A binder at this site has to settle against a largely helical surface crowded with glutamate and aspartate, with a few basic and hydrophobic side chains among them. Carboxylates are costly to pull away from water, which makes such a surface hard to cover. The target was an addiction module component from Cyanobacteriota, possibly a single domain of it, and the binder was an antibody Fv. All structures and binding effects described here were computed and, however plausible, were never measured.

Target sequence: MPKLELTVNQVIDLVKQLPKKDKFAVLHALNQETGTRSEEEQSKQEEQQLRALSAKRGLDWDRLSEDDRDVLANKLLR

Starting Fv: VH: QVQLVQSGAEVKKPGASVKVSCKASGYNFFKGYFHWVRQAPGQGLEWMGRIDPAEDITKYAPRLQDRVTMTRDTSTSTVYMELSSLRSEDTAVYYCARFSKFSDEGELVWGQGTTVTVSS VL: DVVMTQSPLSLPVTLGQPASISCKSSQSLVDILGTTLLNWFQQRPGQSPRRLIYKVSNRDSGVPDRFSGSGSGTDFTLKISRVEAEDVGVYYCMQTVEFPHTFGQGTRLEIK

Predicted starting complex, target first:
Amino acid sequence: MPKLELTVNQVIDLVKQLPKKDKFAVLHALNQETGTRSEEEQSKQEEQQLRALSAKRGLDWDRLSEDDRDVLANKLLR
Amino acid sequence: QVQLVQSGAEVKKPGASVKVSCKASGYNFFKGYFHWVRQAPGQGLEWMGRIDPAEDITKYAPRLQDRVTMTRDTSTSTVYMELSSLRSEDTAVYYCARFSKFSDEGELVWGQGTTVTVSS
Amino acid sequence: DVVMTQSPLSLPVTLGQPASISCKSSQSLVDILGTTLLNWFQQRPGQSPRRLIYKVSNRDSGVPDRFSGSGSGTDFTLKISRVEAEDVGVYYCMQTVEFPHTFGQGTRLEIK
């Protein structure tokens, strides 16, 4: 049986045509295959950066509310 | 779409433990805070605690901290709430809720709830 | 713990009429960044809670504009400009300024 042979760009174009929910399903499946550890590490590194930047301003990131973390993150990472 | 699906109803005897699961789908599991809120029959809402699955850090309501444990399984994008030494007062619907990290809108999504009944 | 006190606890309303619910906190809900962290939730019969209002006066996505929130410091109000049948349920205020997060006792809105 012949295999479908698609270039990476062709795959990207097909995924871009999917409805939003199906794009998220593809992303989720790819994350499981490549390992959620990469997402976990990126999230940890982002929070460590925010913790350090907050400390420079005399704030304890771990005592901030979740809403305050949102406000501060948007200010500090822009 | 972002969804939180909780495990099914449980019936327990006093002194037992219960572990309720909350499976997240449709987004980055580590970009959310997961809260647990319970509601006894005919009563109001009580915040139980929260887990940050990225750092695996928890905060518990002081009144429950000796009996509650919140954990996560990163391979299944699932958070758990375990309540030990159950009493009849623990009969309630248990909700998980997810607050999105670092979103301008501060998105909040709820699970469908899990009924836990503690009876002799 | 921050105590949240709602009034009234029971609120019978005629369809099409306005409704107003008060929430008072035992301490200021203004956080270290100057944000007031008071939320309003609706729970329809048999359903999970739904956030209506965050940060005192911001409507959550998909919340009708007949809902509005106001207040400052320790005194807050949720208003429904014209009550509809679908508004039946219990309304809770909630502070998220510190742990543990705490809710008011709830206000049951009913059509009379």

Residues are numbered sequentially along each chain, without an antibody numbering scheme.

## Light-chain D31->S

Light-chain D31->S, in CDR-L1, was predicted to strengthen binding greatly. The aspartate had pressed against target D68, one negative charge beside another, whereas serine hydrogen-bonded to it. Light-chain I32 and L33 also gained backbone hydrogen bonds with D68, and I32 packed against target L64. Relieving the repulsion with a small polar residue probably let the loop settle. This mutant became the baseline.

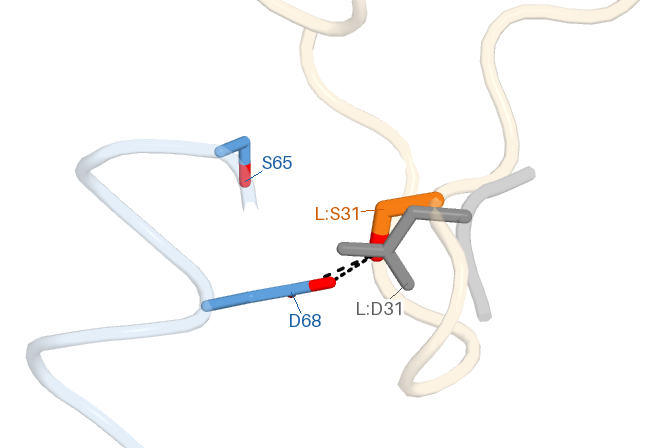
Light-chain D31->S, with the old side chain in gray, the new one in orange, and target S65 and D68 in blue. Here and below, any dashes link polar atoms that lie close in one sampled model; the text counts only contacts that most of the models share.

## Light-chain L37->F

With light-chain L37->F, also in CDR-L1, the modelled interaction got much weaker. Leucine had rested against target D67. The mutant could not be placed reliably on the target, so crowding by the rigid ring is only a guess. Leucine stayed.

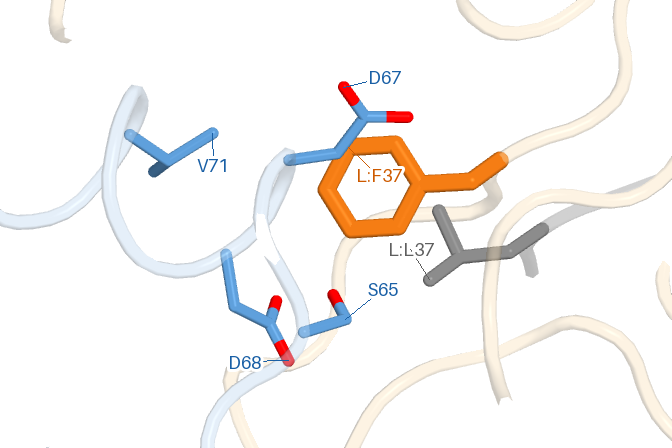
Light-chain L37->F beside target S65, D67, D68 and V71.

## Heavy-chain F30->Q

The heavy-chain F30->Q mutant was predicted to bind far more weakly and was dropped. In CDR-H1, phenylalanine had lain along target T36, E39 and E40, while glutamine reached E40 and S43. Some light-chain contacts with target L64, D68 and V71 also disappeared. Glutamates have nonpolar stems, which a flat ring may cover better than a flexible amide.

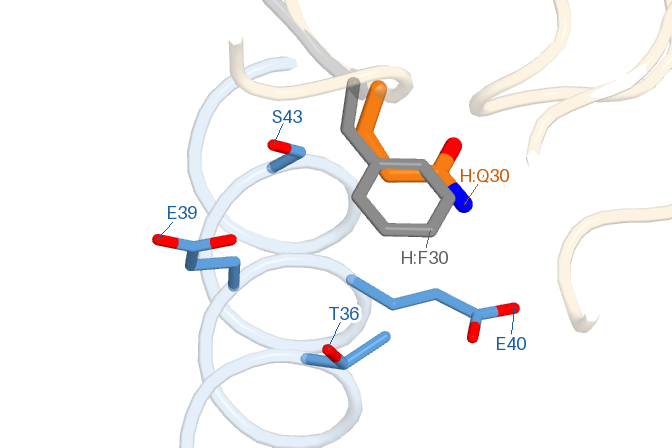
Heavy-chain F30->Q with target T36, E39, E40 and S43.

## Heavy-chain E55->Y

Heavy-chain E55->Y, in CDR-H2, left predicted binding about the same. Glutamate had formed a salt bridge with target R51 but sat close to the like charge of target E47. Tyrosine gave up both and packed against target K44 and E47, so gains and losses may have cancelled. The baseline kept glutamate.

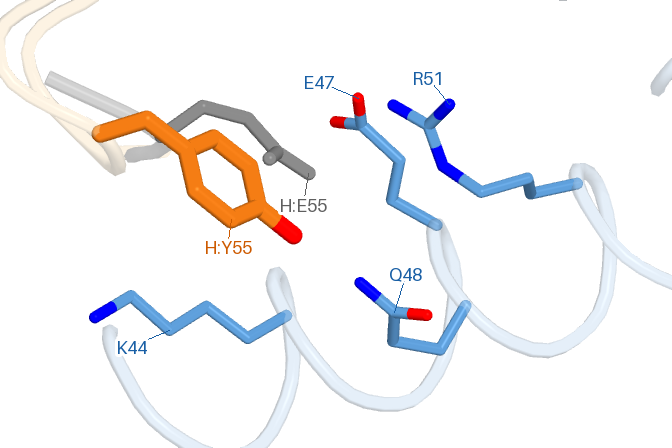
Heavy-chain E55->Y among target K44, E47, Q48 and R51.

## Light-chain S31->Y

Light-chain S31->Y was predicted to weaken binding sharply. Serine had hydrogen-bonded to target D68, and with tyrosine no trustworthy arrangement of the complex emerged. Both carry a hydroxyl, but tyrosine holds it beyond a bulky ring that perhaps could not fit. Serine was retained.

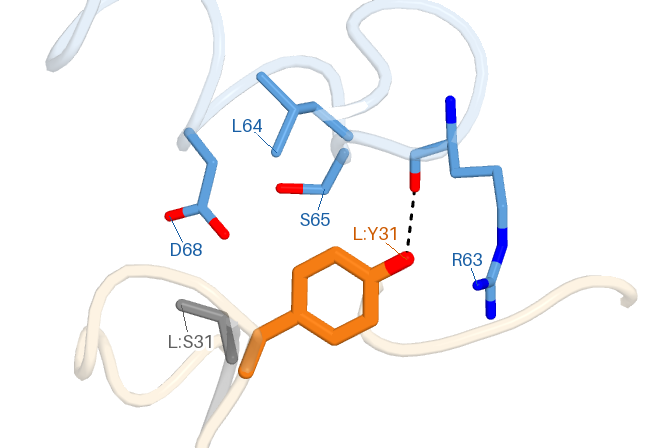
Light-chain S31->Y near target R63, L64, S65 and D68.

## Heavy-chain F102->Q

The modelled interaction got weaker with heavy-chain F102->Q, in CDR-H3. Phenylalanine had nestled among target E46, E47, L50, W61, R69 and A73, with a backbone hydrogen bond to D70. Glutamine only grazed the surrounding residues, suggesting that this partly hydrophobic pocket needed a ring to fill it. The substitution was not kept.

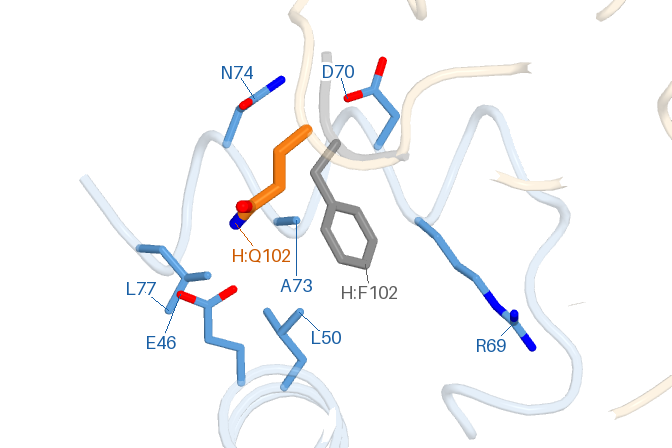
Heavy-chain F102->Q with target residues including E46, L50, D70 and A73.

## Light-chain L37->Y

The light-chain L37->Y mutant was predicted to bind more weakly. Where leucine had simply touched target D67, tyrosine packed against D67 and D68 and hydrogen-bonded to both. However, light-chain I32 and L33 lost their backbone bonds with D68, and heavy-chain Y33 lost its bond to target R69. Accommodating the ring apparently cost more than the new contacts returned, and leucine remained.

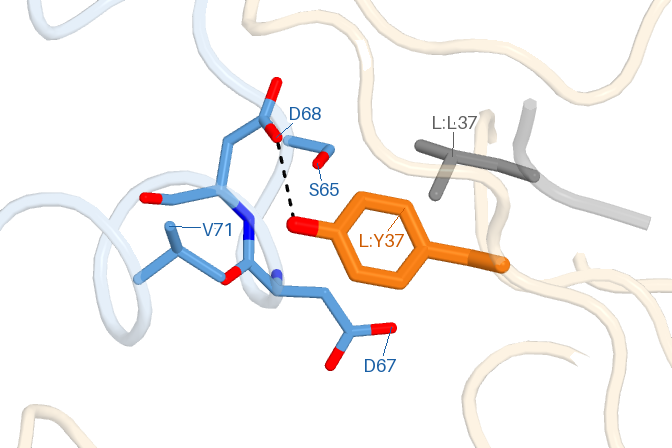
Light-chain L37->Y alongside target S65, D67, D68 and V71.

## Light-chain S31->R

Light-chain S31->R made the modelled interaction far weaker and was discarded. Arginine might in principle have replaced serine's hydrogen bond to target D68 with a salt bridge, but the complex was too uncertain for its contacts to be read. Together with the tyrosine result, this suggested that size mattered more here than opposite charge.

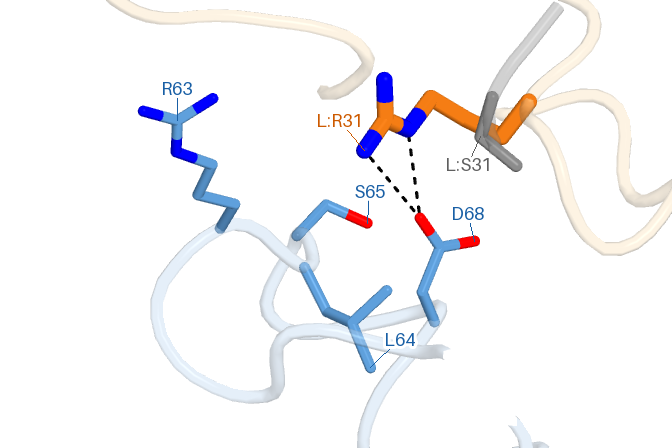
Light-chain S31->R with target R63, L64, S65 and D68.

## Heavy-chain F102->Y

Heavy-chain F102->Y was predicted to strengthen binding. Tyrosine preserved the ring's packing against target L50, W61, R69 and A73 and the backbone bond with D70. It lost contact with target E46 but added packing against D70 and a hydrogen bond to E47. The hydroxyl probably engaged the pocket's acidic rim while the ring still filled the interior. This mutant became the baseline, carrying light-chain S31 with it.

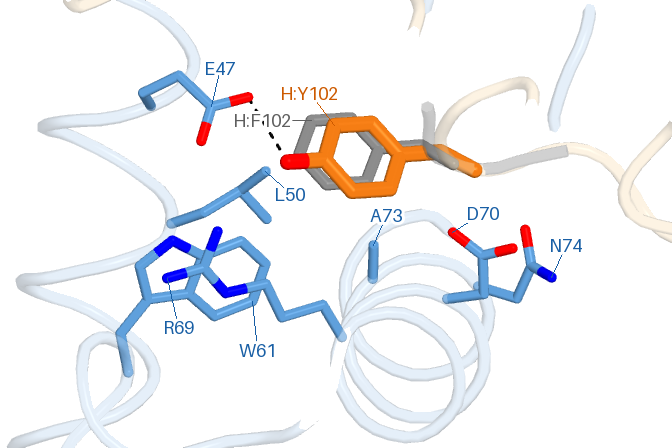
Heavy-chain F102->Y amid target E47, L50, W61, R69, D70, A73 and N74.

## Heavy-chain F30->M

With heavy-chain F30->M, the Fv was predicted to bind more weakly. In this baseline phenylalanine covered target E39, E40 and S43. Methionine held the glutamates but lost S43, and heavy-chain Y102 stopped packing against target E47. Hydrophobicity alone seemed a poor replacement for the ring's shape, so phenylalanine stayed.

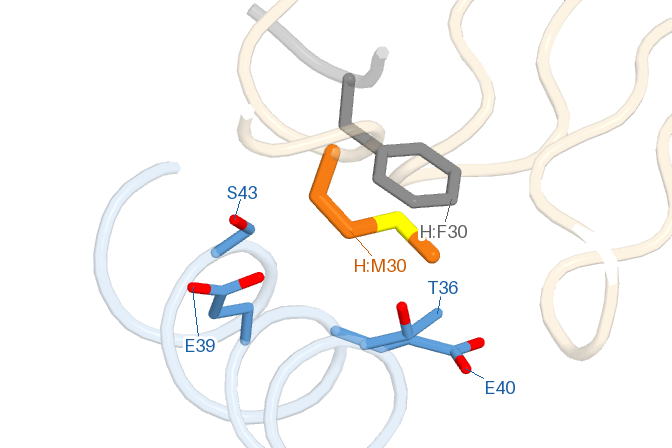
Heavy-chain F30->M beside target T36, E39, E40 and S43.

## Light-chain I32->V

The modelled interaction was essentially unchanged by light-chain I32->V, in CDR-L1. Like isoleucine, valine packed against target L64 and made a backbone hydrogen bond with D68, so the extra carbon appeared to contribute little. The baseline kept isoleucine.

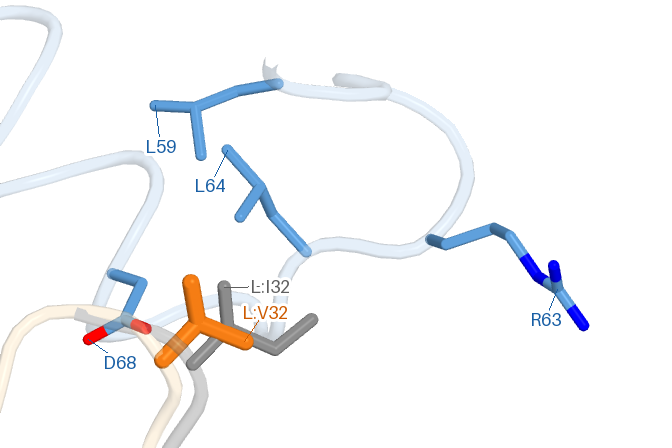
Light-chain I32->V near target L59, R63, L64 and D68.

## Heavy-chain H35->R

Heavy-chain H35->R, in CDR-H1, was predicted to bind about as tightly as the baseline. Histidine's hydrogen bond to target E66 became a salt bridge. E66 was already paired with heavy-chain R50, which may have left little for another positive charge to gain at this spot. Histidine was retained.

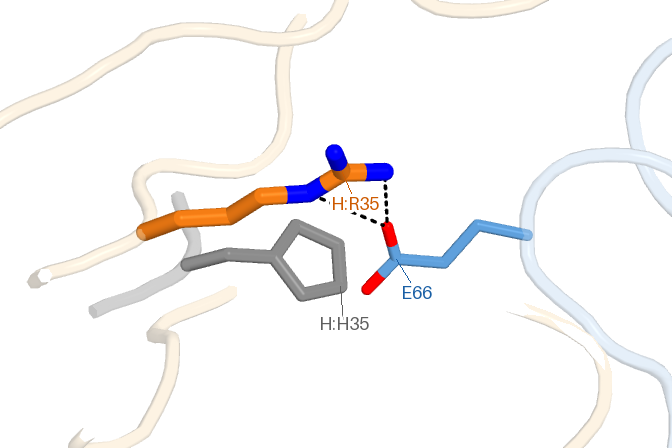
Heavy-chain H35->R with target E66.

## Heavy-chain K101->R

Heavy-chain K101->R, in CDR-H3, was predicted to weaken binding severely. Lysine had formed a salt bridge with target E47, while the mutant gave no dependable binding geometry. Since the charge was preserved, arginine's broader head group may have been the problem, though no contacts could confirm it. Lysine stayed.

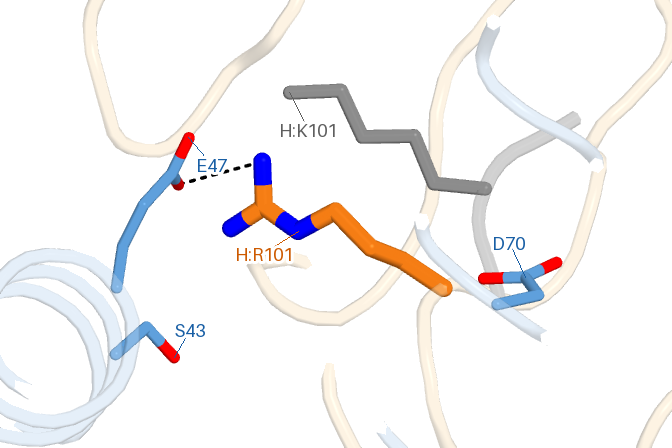
Heavy-chain K101->R alongside target S43, E47 and D70.

## Heavy-chain F30->W

The modelled interaction got weaker with heavy-chain F30->W. Tryptophan kept the packing against target E39 and E40, and its contact with S43 became a backbone hydrogen bond. Elsewhere, heavy-chain E55 came near the like charge of target D62. The larger ring may have shifted the Fv, but the contacts did not clearly explain the loss. The baseline stood.

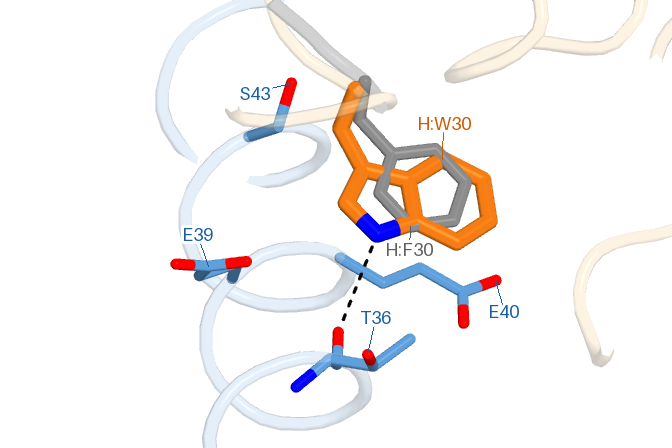
Heavy-chain F30->W with target T36, E39, E40 and S43, the old binder superimposed on the new pose.

## Light-chain V97->R

The light-chain V97->R mutant, altered in CDR-L3, was predicted to bind more weakly. Both side chains merely brushed target S65, so arginine found no acidic partner. Meanwhile light-chain I32 lost its contacts with target L64 and D68, and light-chain L33 came away from target L59, pointing to an indirect disturbance of CDR-L1. Valine was kept.

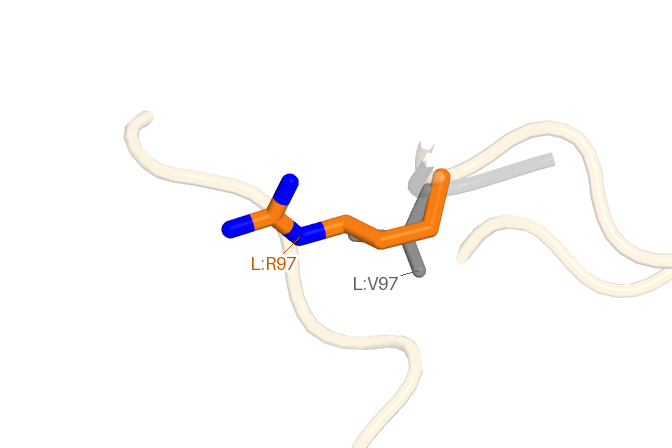
Light-chain V97->R, with no target residue near enough to be drawn.

## Heavy-chain F99->R

With heavy-chain F99->R, in CDR-H3, the modelled interaction got stronger. Phenylalanine had only packed against target E66, whereas arginine lay against E66 and D67 and formed salt bridges with E66, D67 and D70. Pairing with this acidic cluster probably outweighed the loss of light-chain T96's hydrogen bond to D67 and of some heavy-chain packing against target E47. The substitution joined the baseline.

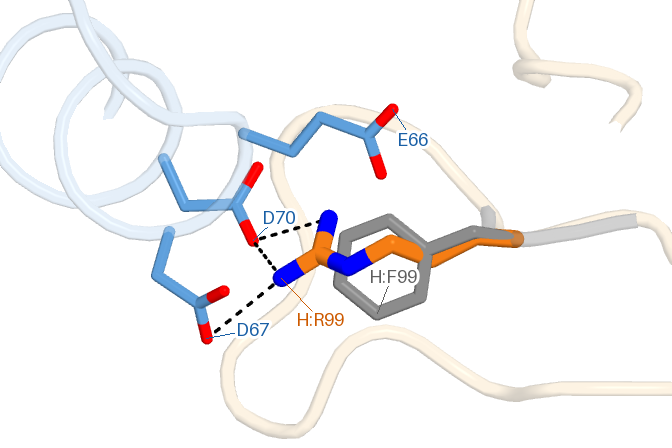
Heavy-chain F99->R with target E66, D67 and D70, the old binder overlaid on the new pose.

## Heavy-chain F30->L

Heavy-chain F30->L was predicted to weaken binding and was not adopted. Phenylalanine had spanned target T36, E39 and E40, while leucine touched E40 and S43. The smaller, branched side chain presumably could not cover the same stretch of helix.

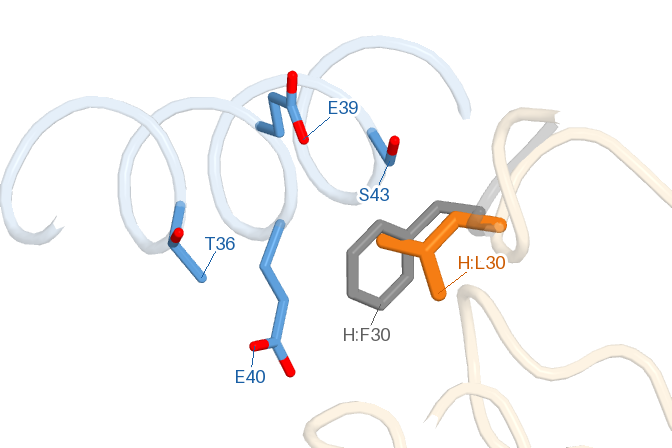
Heavy-chain F30->L near target T36, E39, E40 and S43.

## The resulting Fv and the target's preferences

The best design combined light-chain D31->S with heavy-chain F99->R/F102->Y. It was predicted to bind far more tightly than the starting Fv, with moderate confidence in the modelled interface.

Final Fv: VH: QVQLVQSGAEVKKPGASVKVSCKASGYNFFKGYFHWVRQAPGQGLEWMGRIDPAEDITKYAPRLQDRVTMTRDTSTSTVYMELSSLRSEDTAVYYCARRSKYSDEGELVWGQGTTVTVSS VL: DVVMTQSPLSLPVTLGQPASISCKSSQSLVSILGTTLLNWFQQRPGQSPRRLIYKVSNRDSGVPDRFSGSGSGTDFTLKISRVEAEDVGVYYCMQTVEFPHTFGQGTRLEIK

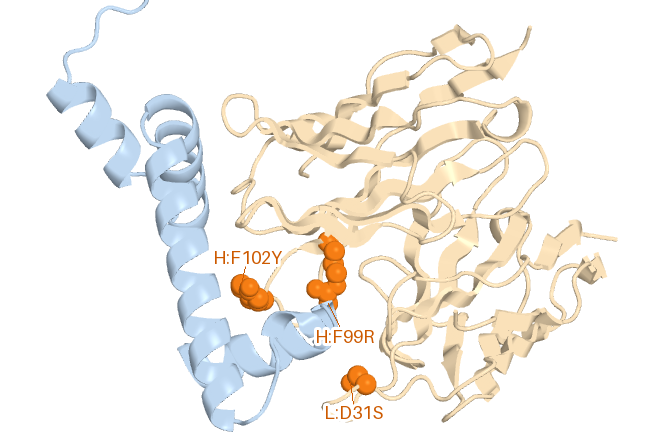
The whole final complex, with the target in pale blue, the binder in pale orange and the side chains that differ from the start as orange spheres.

The predictions favored positive charge where it directly met the target's carboxylates: heavy-chain R99 at E66, D67 and D70, and lysine in preference to arginine at heavy-chain 101, facing E47. Heavy-chain K31, R50 and R72 made further salt bridges with target E46, E66 and E40, respectively, but were never varied. Arginine was no general remedy, since it was neutral or harmful wherever else it was introduced.

Packing favored particular rings. Tyrosine was preferred at heavy-chain 102, where it reached target L50 and W61 while bonding to E47. At heavy-chain 30, phenylalanine outperformed glutamine, methionine, tryptophan and leucine.

Around target D67 and D68, the predictions favored a compact CDR-L1, with a small, neutral hydrogen-bond donor at light-chain 31, leucine at 37, and either isoleucine or valine at 32. They argued against an acid or a large side chain at light-chain 31, aromatic rings at light-chain 37, and substitutions that pull this loop away from the target.